# Fitting a minibinder to the sheet of a DUF3237 protein

How do you grip a protein surface where greasy and charged side chains sit side by side? The target, a bacterial DUF3237 domain-containing protein, presents β-strands on which methionine, isoleucine and tryptophan mingle with arginines and glutamates. A binder has to cover the nonpolar parts without stranding polar groups away from water.

All structures and outcomes here come from computational prediction, so real binding may differ.

Target sequence: MRDGIYRLRFQSPLGWGTGVLHIQGGRVWGGDGGFYYTGTQGHEGNRVTLEVRTYRHSQGRGLQTIFGQDEVHVRLIGTPDGDRIMCEGTADEVPGAQFIVELTWLTD

Starting binder, a 77-residue minibinder: MSAYERFVRKNAKQILDAYEDFVREGGSRYSLAEISRKNRLGLEDLFDLYIEARERGLSVEDFWRKLKDDAEAVLAE

The two are predicted to dock like this:
Amino acid sequence: MRDGIYRLRFQSPLGWGTGVLHIQGGRVWGGDGGFYYTGTQGHEGNRVTLEVRTYRHSQGRGLQTIFGQDEVHVRLIGTPDGDRIMCEGTADEVPGAQFIVELTWLTD
Amino acid sequence: MSAYERFVRKNAKQILDAYEDFVREGGSRYSLAEISRKNRLGLEDLFDLYIEARERGLSVEDFWRKLKDDAEAVLAE
Repeated sequence: MRDGIYRLRFQSPLGWGTGVLHIQGGRVWGGDGGFYYTGTQGHEGNRVTLEVRTYRHSQGRGLQTIFGQDEVHVRLIGTPDGDRIMCEGTADEVPGAQFIVELTWLTD
Repeated sequence: MSAYERFVRKNAKQILDAYEDFVREGGSRYSLAEISRKNRLGLEDLFDLYIEARERGLSVEDFWRKLKDDAEAVLAE
């Protein structure tokens, strides 16, 4: 997965939203209007993986609106296609929930 | 021709099947990825159309109903 800054767009049956990630050397930082995120980026074969924890920093909605709860441990997996990666995701705290995260590389 | 119009014309039959899946599961259980995979719809295109519709204020139900109606219109041509 290419290092850099990514646009994040996420969707579940509950809603949708946007954010930003910075990925550098297998580490992940990011945030939106309500939460910041930290985690790691890896690989599973030709697919990329992200494991991210989220933390509330403000009263805004942000990523957590798609789960119906605050502070979750997110796992993503997806296959790169150019600058775009369509990932499927789960949250440890919400068993059975599935959602989509689009990552779009913006800049290094 | 718009990206929406191309998507509907290419996938009209699959869209009707996807709509039935959406309705059967009550909407809240299926992710776009599952619907896309089951009905052979391109996930990137479906996601883009979903986000555009939601940004314009369409509900999830209206998004799927509009797709269904437009697909039916294409198949009736």

Each design makes one change to the current lead, which is initially the starting binder.

## Design 1: leucine 43 to methionine

The binder's Leu43, in helix 3, rests against the target's Met86. With methionine here, predicted binding is steady. The flexible side chain reaches the target's Glu88 and Ile100 instead, apparently trading one contact patch for an equivalent one. Leucine stays.

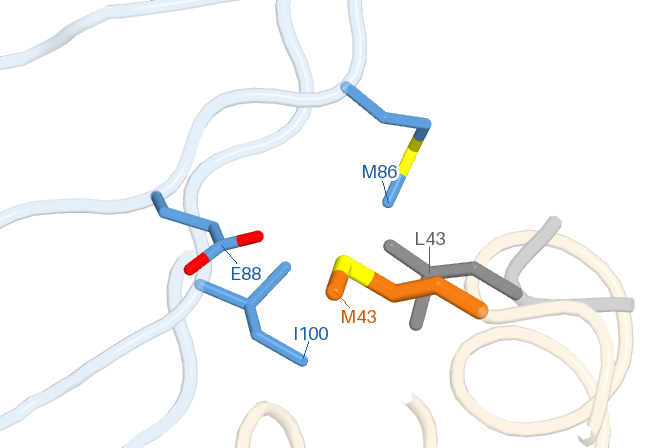
Leucine 43 to methionine beside Met86, Glu88 and Ile100, with the old side chain gray, the new one orange and target residues blue. These views use one predicted model apiece and draw its polar contacts as dashes; the text follows the consensus of the predictions, so the two can differ.

## Design 2: glutamate 44 to glutamine

Glu44, in helix 3, touches the target's Met86 and forms a salt bridge with Arg84, but also lies near the negative Asp81. The glutamine variant shows unchanged predicted binding. It still touches both Arg84 and Met86, and losing an attraction along with a repulsion may roughly cancel. Glutamate stays.

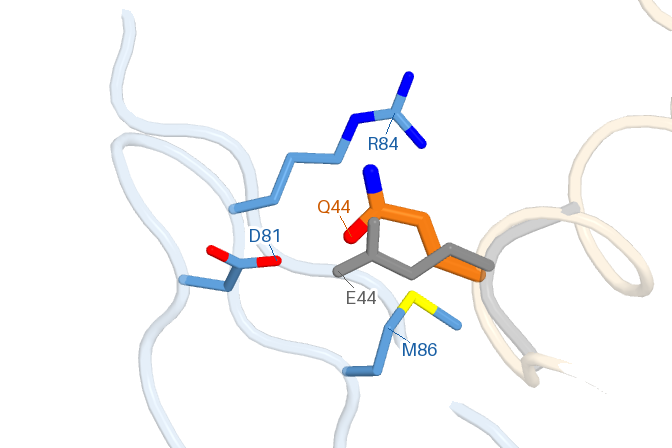
Glutamate 44 to glutamine, with the target's Asp81, Arg84 and Met86.

## Design 3: phenylalanine 47 to leucine

Phe47, in helix 3, sits against the target's Arg9, Met86, Ile100 and Glu102. The leucine variant is predicted to bind less tightly than the current lead. It cannot be placed reliably on the target, perhaps because leucine is too small to span this patch. The change is dropped.

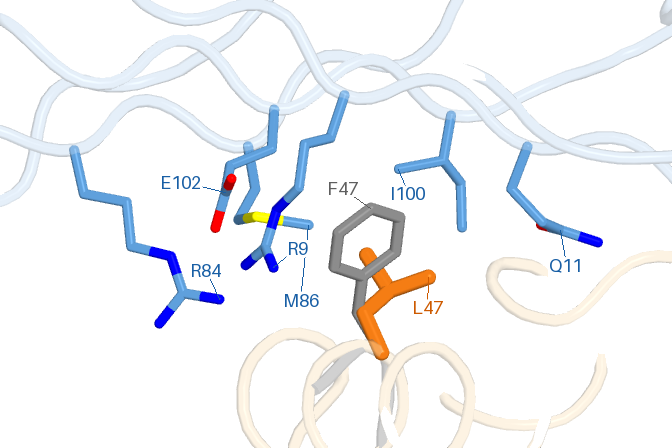
Phenylalanine 47 to leucine, overlaid on the earlier design's pose, with the target's Arg9, Met86, Ile100 and Glu102.

## Design 4: alanine 33 to lysine

Ala33, in helix 2, touches the target's Glu88 and Ile100. With lysine, computed affinity is on par with the current lead. Lysine keeps both contacts and pairs with Glu88, but the binder's Arg37 loses its own salt bridge there, so one bridge seems merely to replace another. Alanine stays.

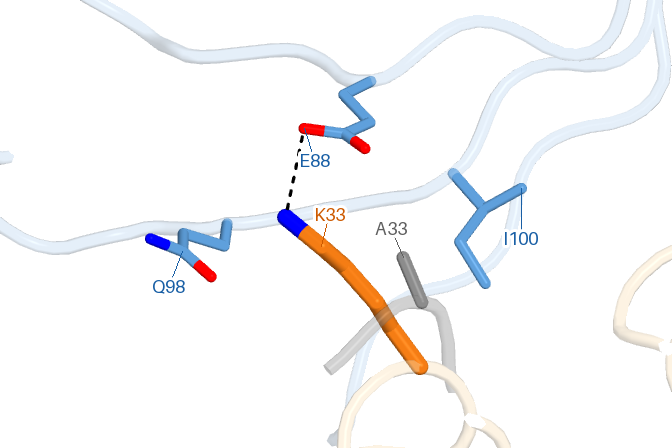
Alanine 33 to lysine, with the target's Glu88, Gln98 and Ile100.

## Design 5: leucine 32 to tyrosine

Leu32, in helix 2, nestles against the target's Gln11 and Ile100. In silico, tyrosine should lower affinity. No dependable binding arrangement emerges, and the larger, hydroxyl-bearing ring may not suit the space. Leucine stays.

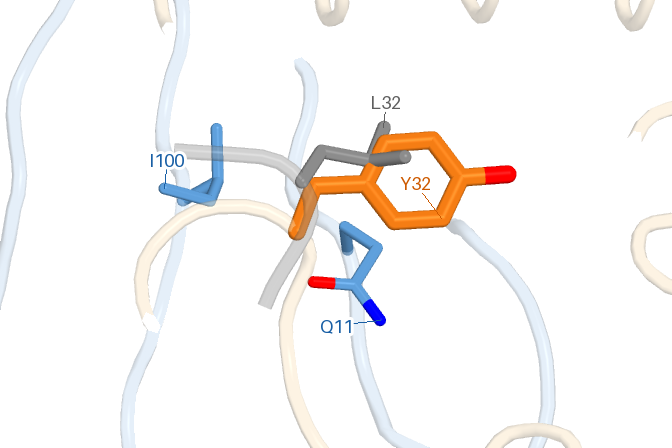
Leucine 32 to tyrosine, with the target's Gln11 and Ile100.

## Design 6: glutamate 34 to glutamine

Glu34, in helix 2, only grazes the target's Gln98. The computed verdict on glutamine is that it is inconsequential. It does settle against Gln98 and form a hydrogen bond, but a bond at the edge of an interface probably gains little over bonding to water. The change is not kept.

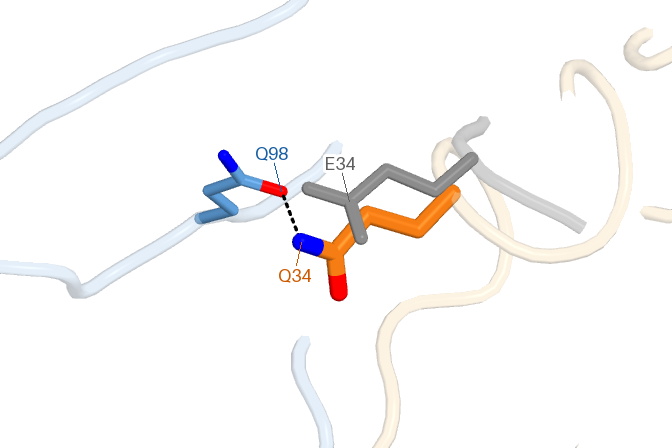
Glutamate 34 to glutamine, with the target's Gln98.

## Design 7: isoleucine 51 to phenylalanine

Ile51, in helix 3, leans on the target's Trp16. For phenylalanine, predicted binding is higher. The ring keeps Trp16 and also reaches Arg9 and Gln11, and this broader coverage plausibly outweighs the accompanying loss of the salt bridge from the binder's Arg37 to Glu88. This becomes the current lead.

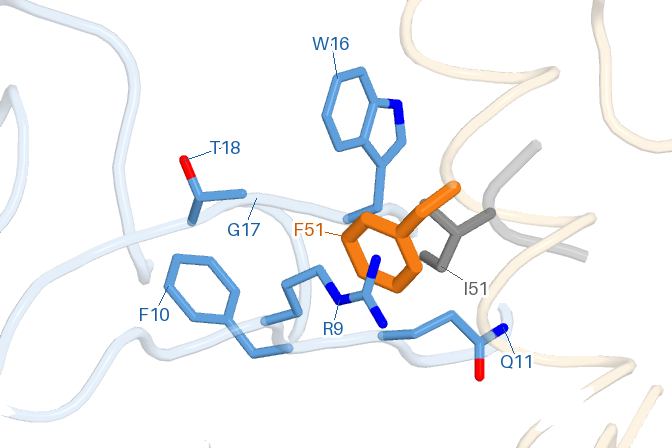
Isoleucine 51 to phenylalanine, with the target's Arg9, Gln11, Trp16 and neighboring residues.

## Design 8: leucine 32 to arginine

In the current lead, Leu32 touches the target's Gln11. The arginine variant shows much poorer predicted binding, and its position on the target is uncertain. Taken with tyrosine, this suggests that the spot tolerates longer, more polar side chains badly. Leucine stays.

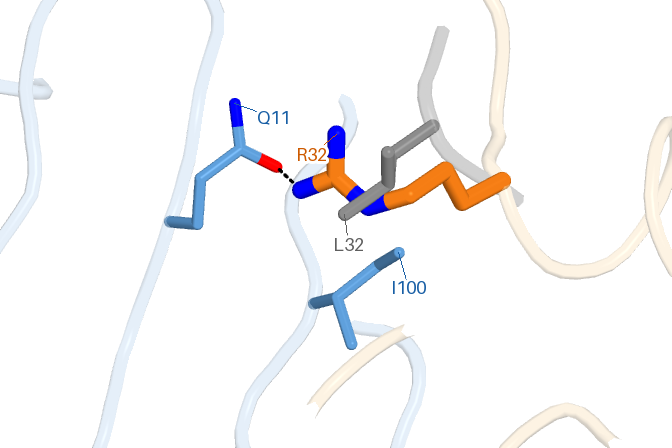
Leucine 32 to arginine, with the target's Gln11 and Ile100.

## Design 9: phenylalanine 47 to histidine

Phe47 now contacts the target's Arg9, Gln11, Met86, Ile100 and Glu102. The modelled complex with histidine is weaker than that of the current lead. Histidine hydrogen-bonds to Glu102 and still touches Met86, but loses Arg9, Gln11 and Ile100. As with leucine, a smaller side chain seems unable to cover the patch. Phenylalanine stays.

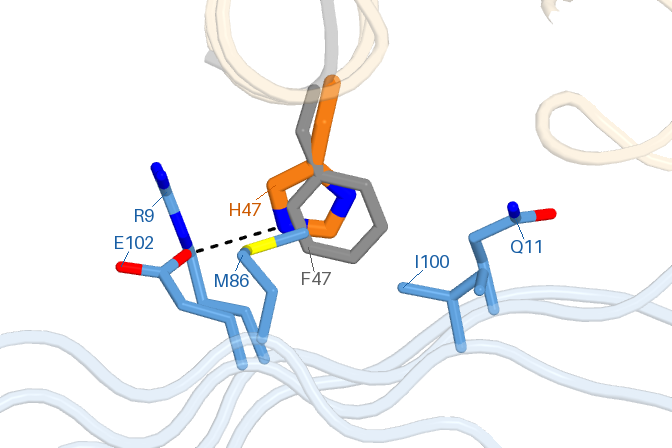
Phenylalanine 47 to histidine, with the target's Arg9, Gln11, Met86, Ile100 and Glu102.

## Design 10: phenylalanine 51 to aspartate

Phe51 covers the target's Arg9, Gln11 and Trp16. With aspartate, computed affinity falls far below the current lead, and no reliable placement is found. Although Arg9 is nearby, a short carboxylate probably cannot replace the ring's surface and is costly to take out of water. The change is dropped.

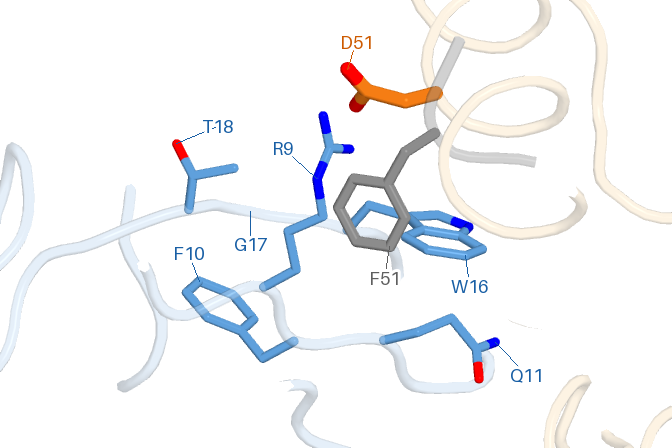
Phenylalanine 51 to aspartate, with the target's Arg9, Gln11, Trp16 and neighboring residues.

## Design 11: glycine 27 to proline

Gly27, in a binder loop, just brushes the target's Pro13. In silico, proline should raise affinity. Its own contact is just as marginal, but the binder's Tyr30 now lies against Pro13. Proline restricts the backbone, so it may help by holding the loop in a useful shape. This becomes the current lead.

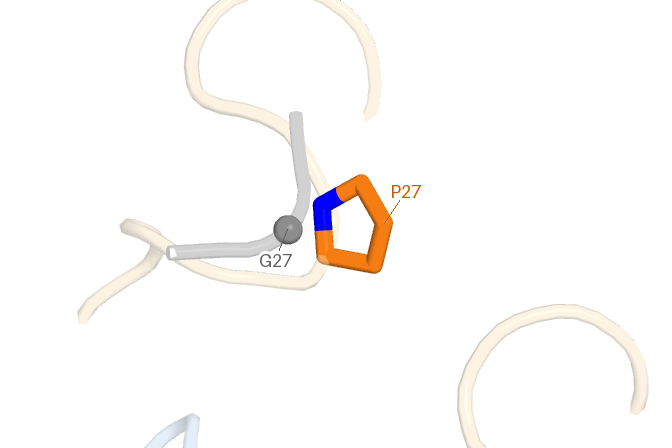
Glycine 27 to proline, with no target residue near enough to be drawn.

## Design 12: tyrosine 30 to tryptophan

Tyr30, in the same loop, touches the target's Pro13 and hydrogen-bonds to Gln11. The prediction rates tryptophan as detrimental. It keeps Pro13 but loses the hydrogen bond, and either that loss or the bulkier ring's fit could be responsible. Tyrosine stays.

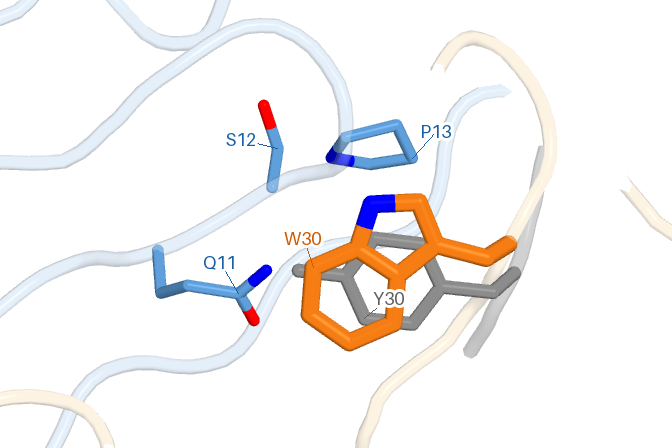
Tyrosine 30 to tryptophan, with the target's Gln11, Ser12 and Pro13.

## Design 13: glutamate 44 to phenylalanine

Glu44 retains its earlier contacts with the target's Arg84 and Met86, still near Asp81, and now also has a backbone hydrogen bond with Arg84. For phenylalanine, predicted binding holds steady. The ring lies against all three residues, perhaps making up for the lost polar bonds. It is not kept.

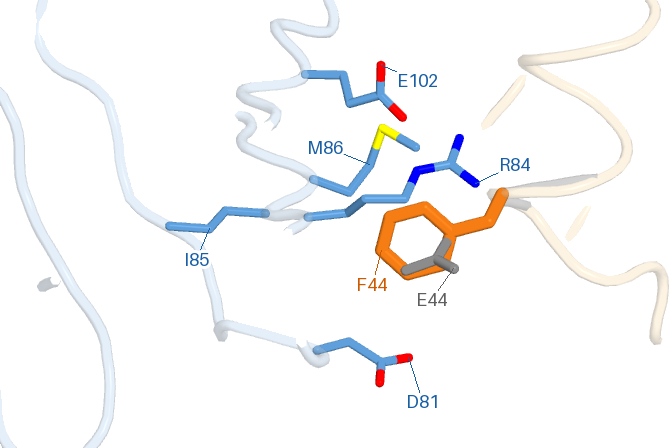
Glutamate 44 to phenylalanine, with the target's Asp81, Arg84, Met86 and neighboring residues.

## Design 14: glutamate 44 to serine

This change replaces the same Glu44, salt-bridged to the target's Arg84 and touching Met86. The serine variant shows no difference in predicted binding, though it contacts only Arg84. With amide, aromatic and small side chains all equivalent, this position probably contributes little overall. Glutamate stays.

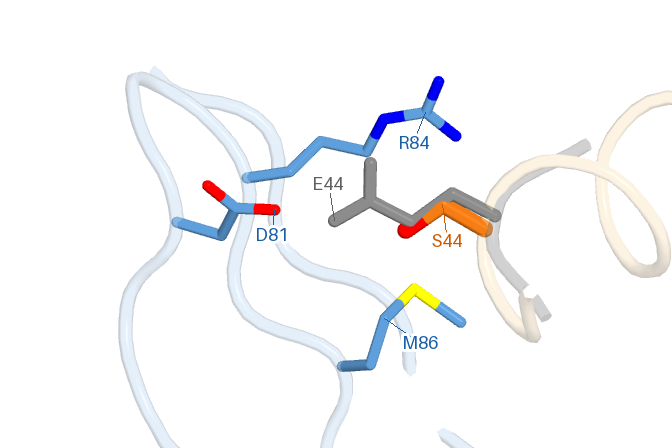
Glutamate 44 to serine, with the target's Asp81, Arg84 and Met86.

## Design 15: tyrosine 50 to glutamine

Tyr50, in helix 3, rests against the target's Gln11 and Trp16. The glutamine variant is predicted to bind more tightly than the current lead. It gives up Trp16 but still touches Gln11 and now hydrogen-bonds to it.

The surroundings shift too. The binder's Ser31 gains a hydrogen bond to Gln98, Phe47 gains a backbone hydrogen bond with Gln11, and Ala33 moves from Ile100 to Glu88. Tyr30 loses its bond to Gln11, and Glu44 its backbone bond with Arg84. The gain may come from the amide pairing, this resettling or both. This becomes the current lead.

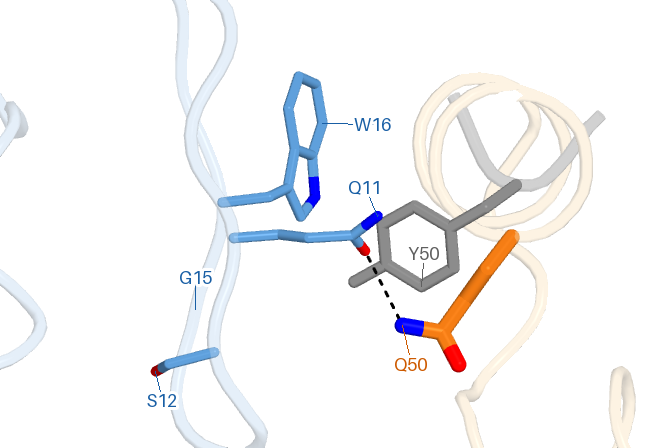
Tyrosine 50 to glutamine, with the target's Gln11, Ser12, Gly15 and Trp16.

## Design 16: glutamate 55 to glutamine

Glu55, in helix 3, lies alongside the target's Trp16. With glutamine, computed affinity matches the current lead. The contact persists, suggesting that it does not depend on charge. Glutamate stays.

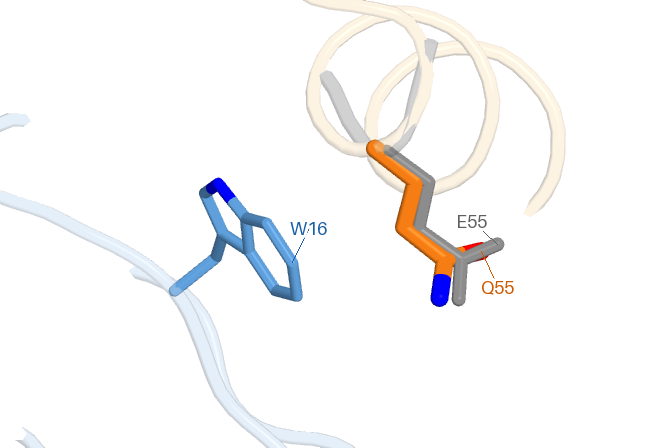
Glutamate 55 to glutamine, with the target's Trp16.

## The resulting binder

The best overall is design 15, combining isoleucine 51 to phenylalanine, glycine 27 to proline and tyrosine 50 to glutamine. Its predicted binding is far better than the starting binder's, and its interface is modelled with confidence.

Final sequence: MSAYERFVRKNAKQILDAYEDFVREGPSRYSLAEISRKNRLGLEDLFDLQFEARERGLSVEDFWRKLKDDAEAVLAE

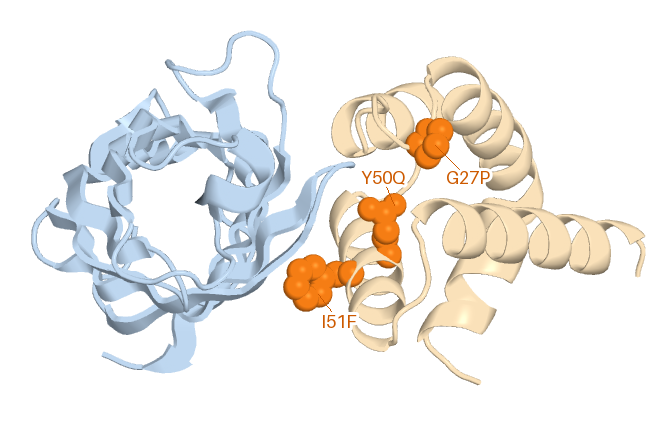
The final complex, with the target pale blue, the binder pale orange and the changed side chains as orange spheres.

## What this target wants

The predictions favor two broad nonpolar rings on the binder's helix 3. Phe47 covers the target's Arg9, Gln11, Met86, Ile100 and Glu102, while Phe51 spans Arg9, Gln11 and Trp16 through Thr18. Beside them, glutamine at 50 is favored as a partner for the target's Gln11. In the binder's loop, the preference is for proline at 27 and tyrosine at 30, the latter against the target's Pro13.

In the final model, the binder's Asp48 forms salt bridges with Arg9 and Arg84, Arg37 again pairs with Glu88, and Arg54 hydrogen-bonds to Gln11 and the Ser12 backbone while lying against Trp16. None of these binder positions was varied, so their worth is untested. Binder positions 33, 34, 43, 44 and 55 tolerate the changes tried, even though some add a hydrogen bond or salt bridge with no predicted gain.

The predictions argue against smaller side chains at 47, aspartate at 51, tryptophan at 30, and longer, more polar replacements for Leu32. Above all, they favor keeping the central patch covered by large nonpolar side chains.